The target is an AraC family transcriptional regulator from the Terrabacteria group: MIVYMNEHFRDPNLTIAKIAESSGYSLSHFSKAFKLYMGHSPISHLNRLRLSEARYLLHTTHLPFKEIALQCGFKNISTFTESFKQSIGILPKDYRKKYQTALVN

The starting nanobody, numbered sequentially along its chain: QVKLQQSGGGLVQPGGSLRLSCAASESISILDDVGWYRQAPGNQRELVATIPDYKTALYADSVKGRFTISRDNAKNTVYLQMNNLEPGDTAVYYCNLMIFRPSGKYDEYWGQGTQVTVSS

Folding the sequences together gives this model.
């Protein structure tokens, strides 16, 4: 389950409900088991994976924020921007500005 | 409440090496971001190296090939190995930790700073 999320988080159509259903569990049961095992909800984990990729792209590219959002599995720039600010505490544009130095592998 | 304790700075000749350490008061998980920043007098603080994804270390162009960021999970410690130091590397170095919390938010912590001086 976690390996599957790590490999497919970029798919905007991936939902926790679909993963739970494919496992033969209710969404509620899947979410409770996941939170017990991981220490956070499945949706929080999915969002973390997407935002971690977004930070990587913000550090290493000059891609427009709309393209970064789409490559990370967000359906639109508004959802990306809101999720990024809620988790990271600043907007994507301010994050990129804070790290003016281009980073490389 | 996480506390970061830094050590390992000092005065070194050009071409020399130093290893900076940053010990965290709680366990660092793979979900946490670790990094090193530096600030010279009259300049803004700049990112030097980071591990935003456990598998991928990123470096500022000015330090690539000379500096290596690493972590030791058993000691909850982050390191910056600095080789072939140059006078332009003189700065106060700060470690940075971003902890991913169950709420889905990152909490950010900074070390106290470590002076590195490379004699000209």
């Amino acid at each position: 389950m976690i390996v599957y999320m790590n490999e497919h988080f970029r798919d905007p159509n991936l939902t926790i409900a679909k993963i739970a259903e494919s496992s033969g569990y209710s969404l509620s049961h899947f979410s409770k088991a996941f939170k017990l095992y991981m220490g956070h909800s499945p949706i929080s984990h999915l969002n973390r994976l997407r935002l971690s990729e977004a930070r990587y792209l913000l550090h290493t590219t000059h891609l427009p924020f709309k393209e970064i959002a789409l490559q990370c599995g967000f359906k639109n720039i508004s959802t990306f921007t809101e999720s990024f600010k809620q988790s990271i505490g600043i907007l994507p544009k301010d994050y990129r500005k804070k790290y003016q130095t281009a980073l490389v592998n | 409440q996480v506390k970061l304790q830094q050590s390992g700075g000092g005065l070194v000749q050009p071409g020399g090496s130093l290893r900076l350490s940053c010990a965290a008061s709680e366990s660092i998980s793979i979900l946490d971001d670790v990094g090193w920043y530096r600030q010279a007098p009259g300049n803004q603080r700049e990112l030097v190296a980071t591990i935003p994804d456990y598998k991928t270390a990123l470096y500022a162009d000015s330090v690539k090939g000379r500096f290596t960021i690493s972590r030791d999970n058993a000691k909850n410690t982050v390191y910056l190995q600095m080789n072939n130091l140059e006078p332009g590397d003189t700065a106060v170095y700060y470690c940075n930790l971003m902890i991913f919390r169950p709420s889905g938010k990152y909490d950010e912590y900074w070390g106290q700073g470590t002076q590195v001086t490379v004699s000209s």

Every structure and binding outcome here is predicted, and nothing has been measured.

What does L31F+F100W do to the starting design? Predicted binding is improved. In the binder's CDR1, Phe31 keeps leucine's contact with target Arg48 and also reaches Met38, His40 and His45. In CDR3, Trp100 adds target His40 to the Ser44 and Arg48 that phenylalanine touched. Larger aromatic surfaces probably cover this patch more fully, though the credit cannot be divided. This candidate becomes the reference.

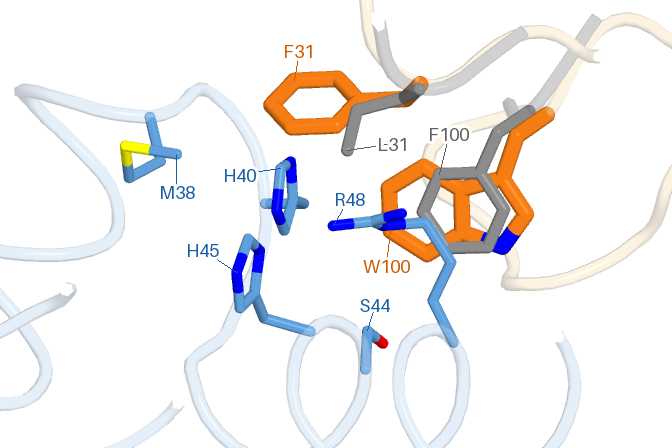
L31F+F100W beside target Met38, His40, Ser44, His45 and Arg48, with old side chains gray, new ones orange and target residues blue. Only one of the repeated predictions is pictured each time, with dashes for its possible hydrogen bonds; the discussion ignores those that don't recur across predictions.

How does D33W+L58K+P102D compare? It is less likely to bind, by the model. Binder Trp33 lies against target Leu51, Ser52, Arg55 and Ile88 but gives up aspartate's salt bridge to Arg55. In CDR2, Lys58 trades much of leucine's packing for a salt bridge to target Glu53, while approaching the like-charged Arg10. Binder Asp102 makes no lasting contact. The pose shifts, and the new interactions apparently fail to repay the losses.

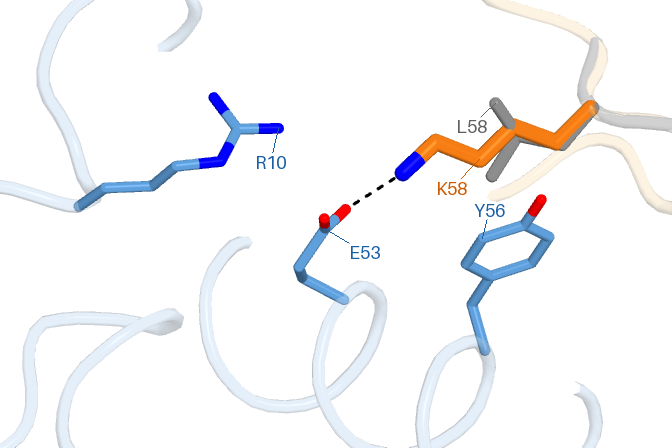
L58K near target Arg10, Glu53 and Tyr56, with the old binder overlaid on the new pose.

What about F31W+A57Y? Predicted affinity is lower. Binder Trp31 reaches target Ile2 but leaves His40, and Tyr57 in CDR2 finds no steady partner. The binder shifts, and its Asp53 loses a salt bridge to target Arg48. The added bulk may be nudging it out of place.

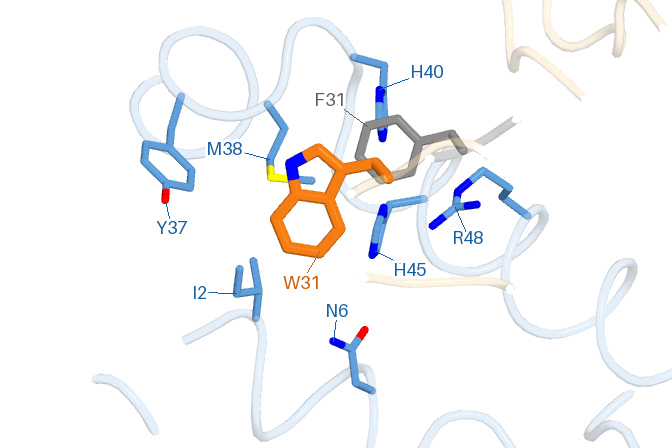
F31W among target Ile2, Met38, His40, His45 and Arg48.

How does T50N+G104V fare? Predicted binding is sharply reduced, and the model cannot place the binder reliably. In the reference, Thr50 of CDR2 only grazes target Leu103, while Gly104 of CDR3 hydrogen bonds through its backbone to target Ser87. Valine, which branches right beside the backbone, might distort that loop, but either substitution could be responsible.

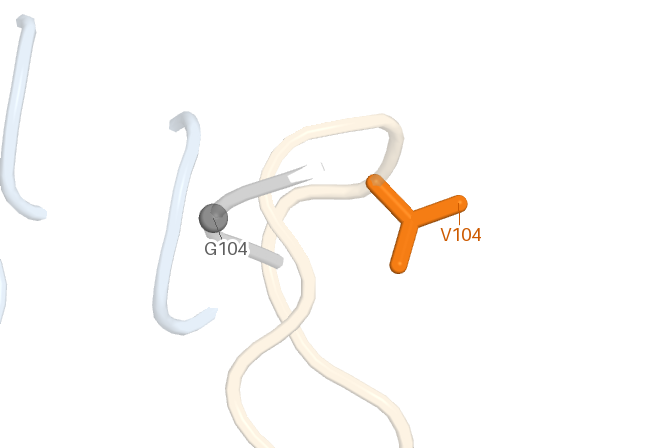
G104V, with the candidate overlaid on the reference pose.

What happens with D53G+T56R+K105R? The combination is predicted to be deleterious. Binder Gly53 cannot make aspartate's salt bridge to target Arg48 or its hydrogen bond to Ser52. Binder Arg56 gains no stable contact, and Arg105, like lysine, only brushes target Gln86 and Ser87. The pose shifts and packing on target Leu103 is lost, so the cost may extend beyond the substituted residues.

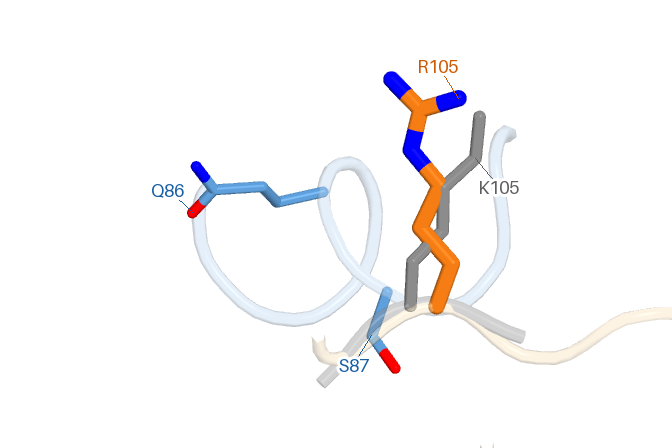
K105R next to target Gln86 and Ser87.

And F31W+D33F+Y59F? Predicted affinity falls. This time binder Trp31 has no steady hold on the target. Binder Phe33 rests against target Arg55 but cannot pair with its charge, and Phe59 keeps tyrosine's backbone hydrogen bond to target Val104. The contacts suggest that the trouble lies in CDR1.

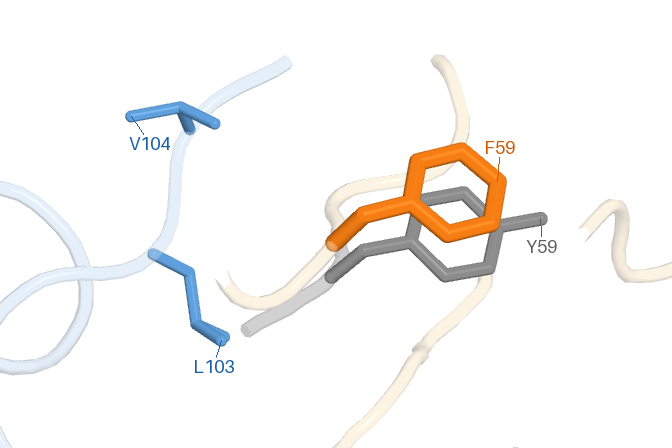
Y59F beside target Leu103 and Val104.

Where does T56S+L58N+Y106S lead? The candidate is far less likely to bind, by the model, and has no dependable pose. Binder Thr56 was peripheral, but Leu58 packed against target Tyr56, Thr60, Leu103 and Asn105. Binder Tyr106 lay on target Arg55 and Ile88, with a hydrogen bond to Arg55 and a backbone pairing with Ser87. Small polar replacements plausibly weaken both patches at once.

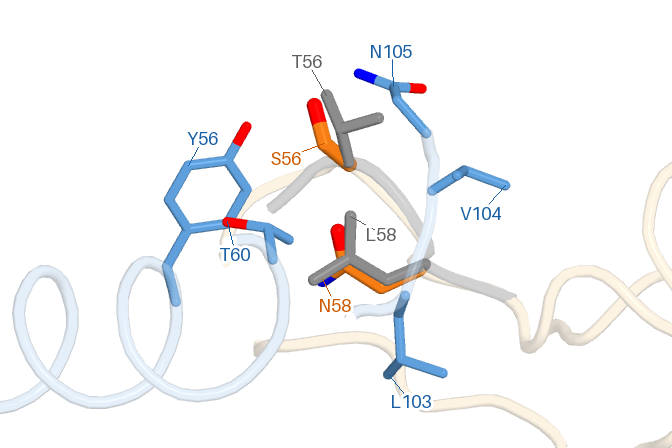
T56S+L58N overlaid on the reference pose near target Tyr56, Thr60, Leu103 and Asn105.

What does the model make of T56V+Y59I+Y106I? Predicted binding is greatly reduced, with no trustworthy placement. Each new residue branches at its first side-chain carbon. Binder Tyr59 and Tyr106 paired their backbones with target Val104 and Ser87, respectively, and such branching may fit poorly at either site, although no substitution is isolated.

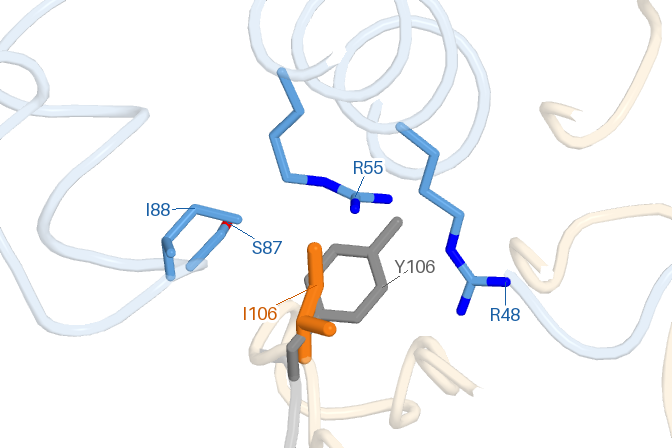
Y106I with target Arg48, Arg55, Ser87 and Ile88.

How about T50N+Y106G? This pair is predicted to be strongly deleterious, and no convincing complex forms. Glycine removes the binder side chain that covered target Arg55 and Ile88, a plausible cause. However, T50N also appeared in an earlier candidate that lost its pose, so it remains suspect.

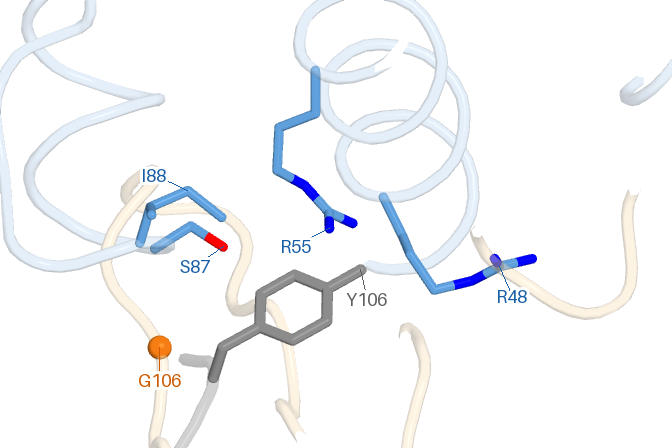
Y106G overlaid on the reference pose near target Arg48, Arg55, Ser87 and Ile88.

What comes of P52I+K105R+Y106L? Predicted affinity is higher. Where the binder's proline made no lasting contact, Ile52 packs against target Ser52, Arg55 and His59. Binder Leu106 gives up tyrosine's hydrogen bond to target Arg55 but preserves the packing and backbone pairing, while Arg105 stays peripheral. Binder Trp100 gains target Leu51 and Ser87, though Asp53 loses its salt bridge. Fuller nonpolar packing around target Arg55 may explain the gain, and all three substitutions enter the reference.

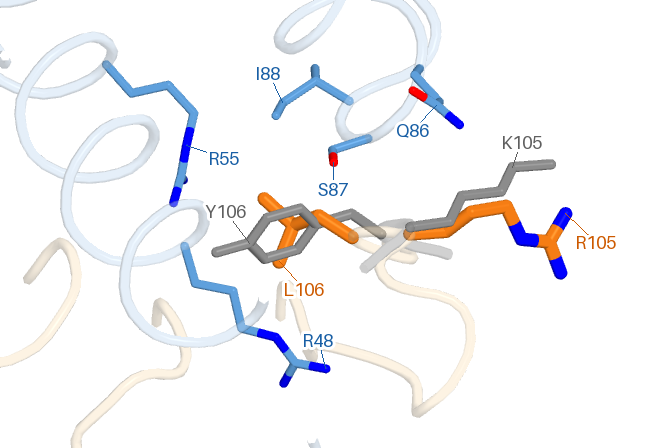
K105R+Y106L beside target Arg48, Arg55, Gln86, Ser87 and Ile88.

What is the effect of I52S+Y59D+G104P? Predicted affinity is much lower, and the pose is unresolved. Serine at binder position 52 strips away the new packing surface. Aspartate puts a charge beside target Val104, and proline lacks the amide hydrogen that position 104 may need to bond with target Ser87. Any of these could contribute.

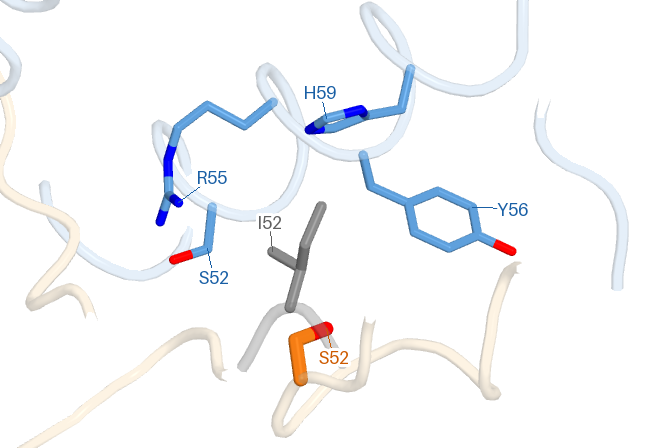
I52S overlaid on the reference pose near target Ser52, Arg55, Tyr56 and His59.

How does F31H+D33E+M98V perform? Predicted binding drops steeply, and the binder docks differently. Its His31 retains target Met38 but loses His45 and Leu49. Binder Glu33 keeps the salt bridge to target Arg55 and adds a hydrogen bond to Ser52, while Val98 in CDR3 remains marginal. The contacts do not fully explain the drop, but keeping that charge pair is evidently not enough.

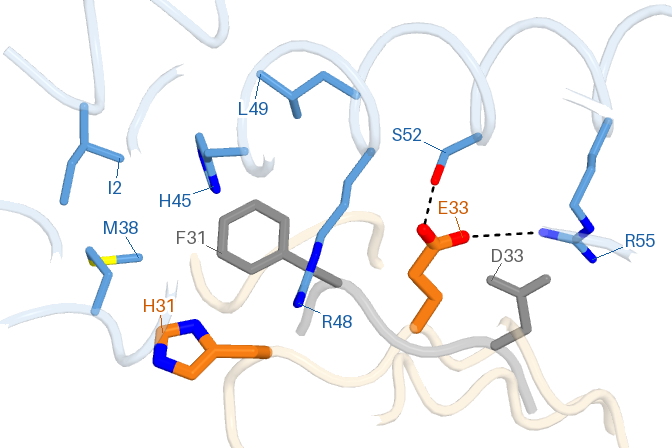
F31H+D33E with target Met38, His45, Leu49, Ser52 and Arg55.

What follows from D33V+Y59W? The model rates this candidate far less likely to bind. Binder Trp59 keeps its backbone bond and adds contact with target Asn105. Binder Val33, however, scarcely reaches target Arg55, and Ile52 loses touch with that arginine too. Leaving Arg55 without its acidic partner is the likelier cause.

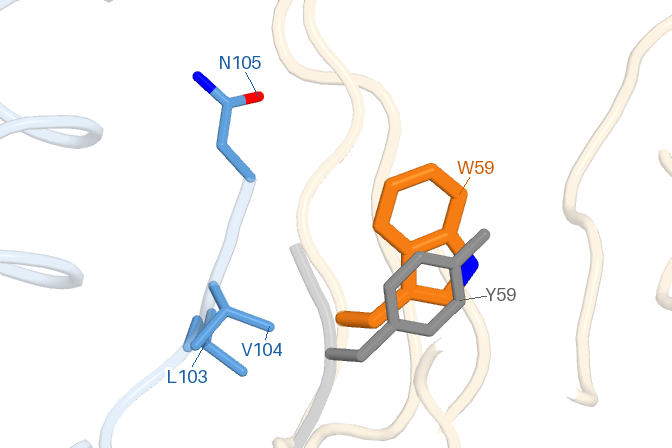
Y59W beside target Leu103, Val104 and Asn105.

What about G104Q+L106I? Predicted binding is severely reduced, leaving no credible pose. Both binder positions made backbone hydrogen bonds to target Ser87. Glutamine adds bulk at one, and isoleucine moves the branch toward the backbone at the other, so either might upset the pairing.

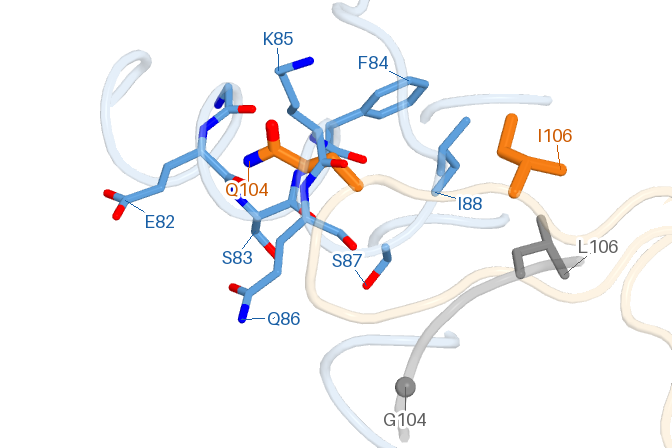
G104Q+L106I overlaid on the reference pose near target Gln86, Ser87 and Ile88.

And R105S+L106I? Predicted affinity again falls sharply, with no settled placement. Binder Arg105 only skimmed target Gln86 and Ser87, whereas Leu106 packed on Arg55 and Ile88. Every candidate with isoleucine at 106 has lost its pose, suggesting that shape matters here as well as hydrophobicity, though it is never tested alone.

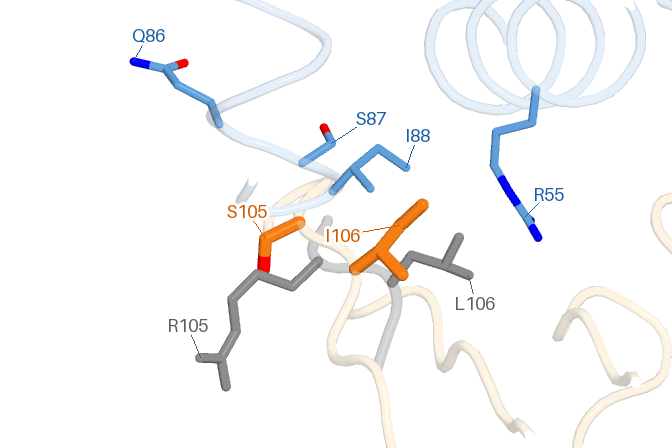
R105S+L106I with target Arg55, Gln86, Ser87 and Ile88.

What does F31R+G104D bring? The pair is predicted to be beneficial. Binder Arg31 keeps only target Leu49 of phenylalanine's partners. Binder Asp104 retains the backbone bond to target Ser87 and adds a hydrogen bond to Ser44 and a salt bridge to Arg48. A short acidic side chain suits this polar, positive spot and probably drives the gain, although the substitutions are not separated. Both carry into the reference.

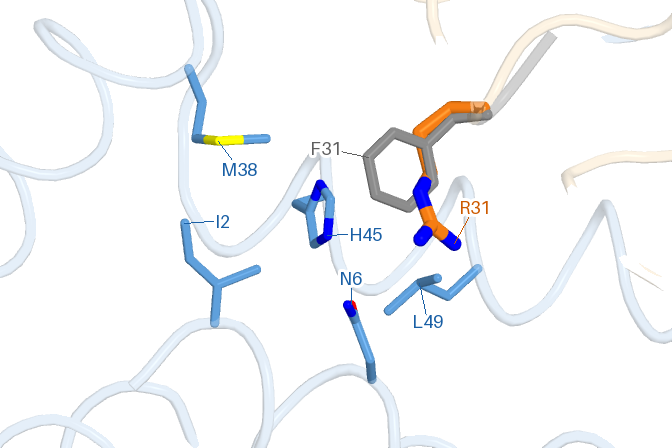
F31R near target Ile2, Asn6, Met38, His45 and Leu49.

How does D53G+T56P compare? Predicted binding is essentially unchanged. Binder Gly53 gives up contact with target Ser52, while Pro56 settles against target Tyr56. Binder Asp53 had already lost its salt bridge, which may be why removing it now costs little. The reference stays.

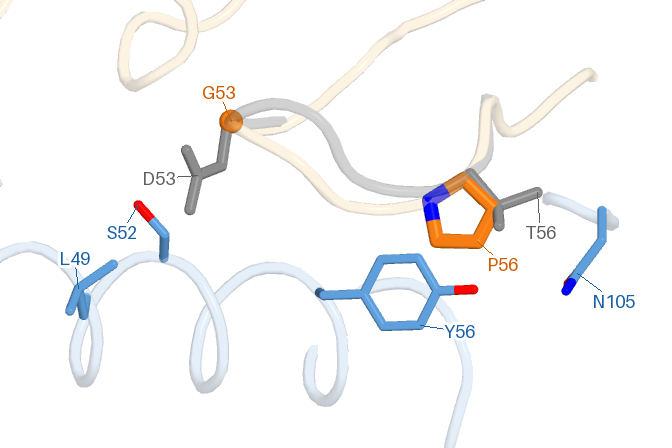
D53G+T56P beside target Leu49, Ser52, Tyr56 and Asn105.

What happens with Y59N+D104E? Predicted affinity is lower. Binder Asn59 keeps the backbone bond to target Val104, and Glu104 reproduces aspartate's interactions. Nearby, binder Arg101 loses a backbone hydrogen bond to target Arg48. The longer acid may displace the loop, or the tyrosine ring may provide support, but the contacts do not decide between these.

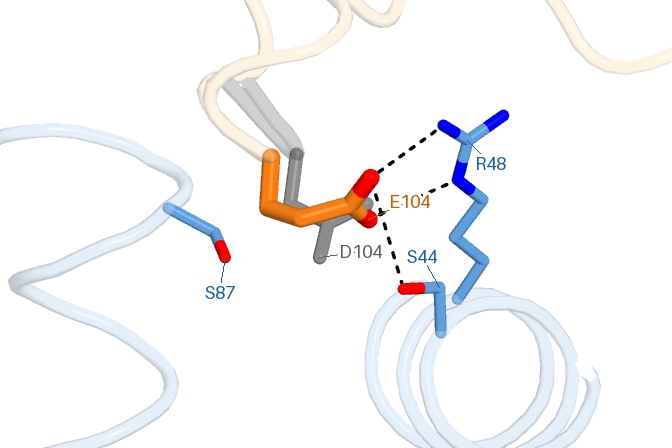
D104E with target Ser44, Arg48 and Ser87.

How does K55R+T56P fare? It is predicted to be roughly neutral. Like lysine, binder Arg55 forms a salt bridge with target Glu53, packs on Tyr56 and sits near the like-charged Arg10. Binder Pro56 only grazes target Tyr56. With the chemistry so little altered, the result is unsurprising, and neither substitution is kept.

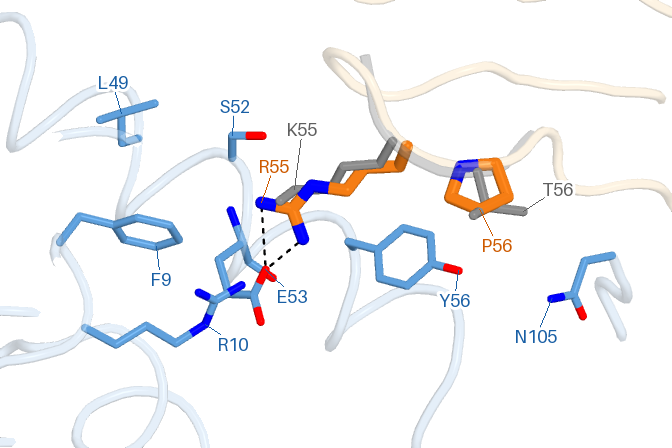
K55R+T56P near target Arg10, Glu53 and Tyr56.

The best design overall carries L31R+P52I+F100W+G104D+K105R+Y106L. It has a confidently modelled interface and is far more likely to bind than the start, by the model.

Its sequence is: QVKLQQSGGGLVQPGGSLRLSCAASESISIRDDVGWYRQAPGNQRELVATIIDYKTALYADSVKGRFTISRDNAKNTVYLQMNNLEPGDTAVYYCNLMIWRPSDRLDEYWGQGTQVTVSS

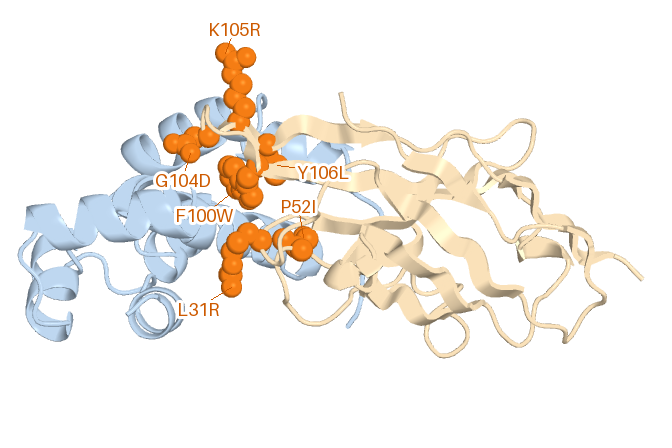
The whole final complex, with the target pale blue, the binder pale orange and side chains that differ from the start as orange spheres.

For this target, the predictions favor a binder that meets two arginines with short acidic side chains and surrounds them with nonpolar packing. Binder Asp33 pairs with target Arg55, flanked by binder Ile52 and Leu106. Binder Asp104 pairs with target Arg48, which also lies against binder Trp100. Backbone hydrogen bonds from binder positions 104 and 106 to target Ser87, and from Tyr59 to target Val104, tie the chains together. Binder Leu58 covers the patch around target Tyr56, while framework Tyr37 and Leu47 rest on target Tyr99.

There appears to be more freedom at binder positions 53 and 56, at 55 for either lysine or arginine, and at 31 for phenylalanine or arginine. The predictions discourage replacing binder Asp33, Leu58 or Tyr59, or placing tryptophan at 31, asparagine at 50, valine, proline or glutamine at 104, or isoleucine or a very small residue at 106. Because the substitutions always come in combination, each of these preferences remains an inference.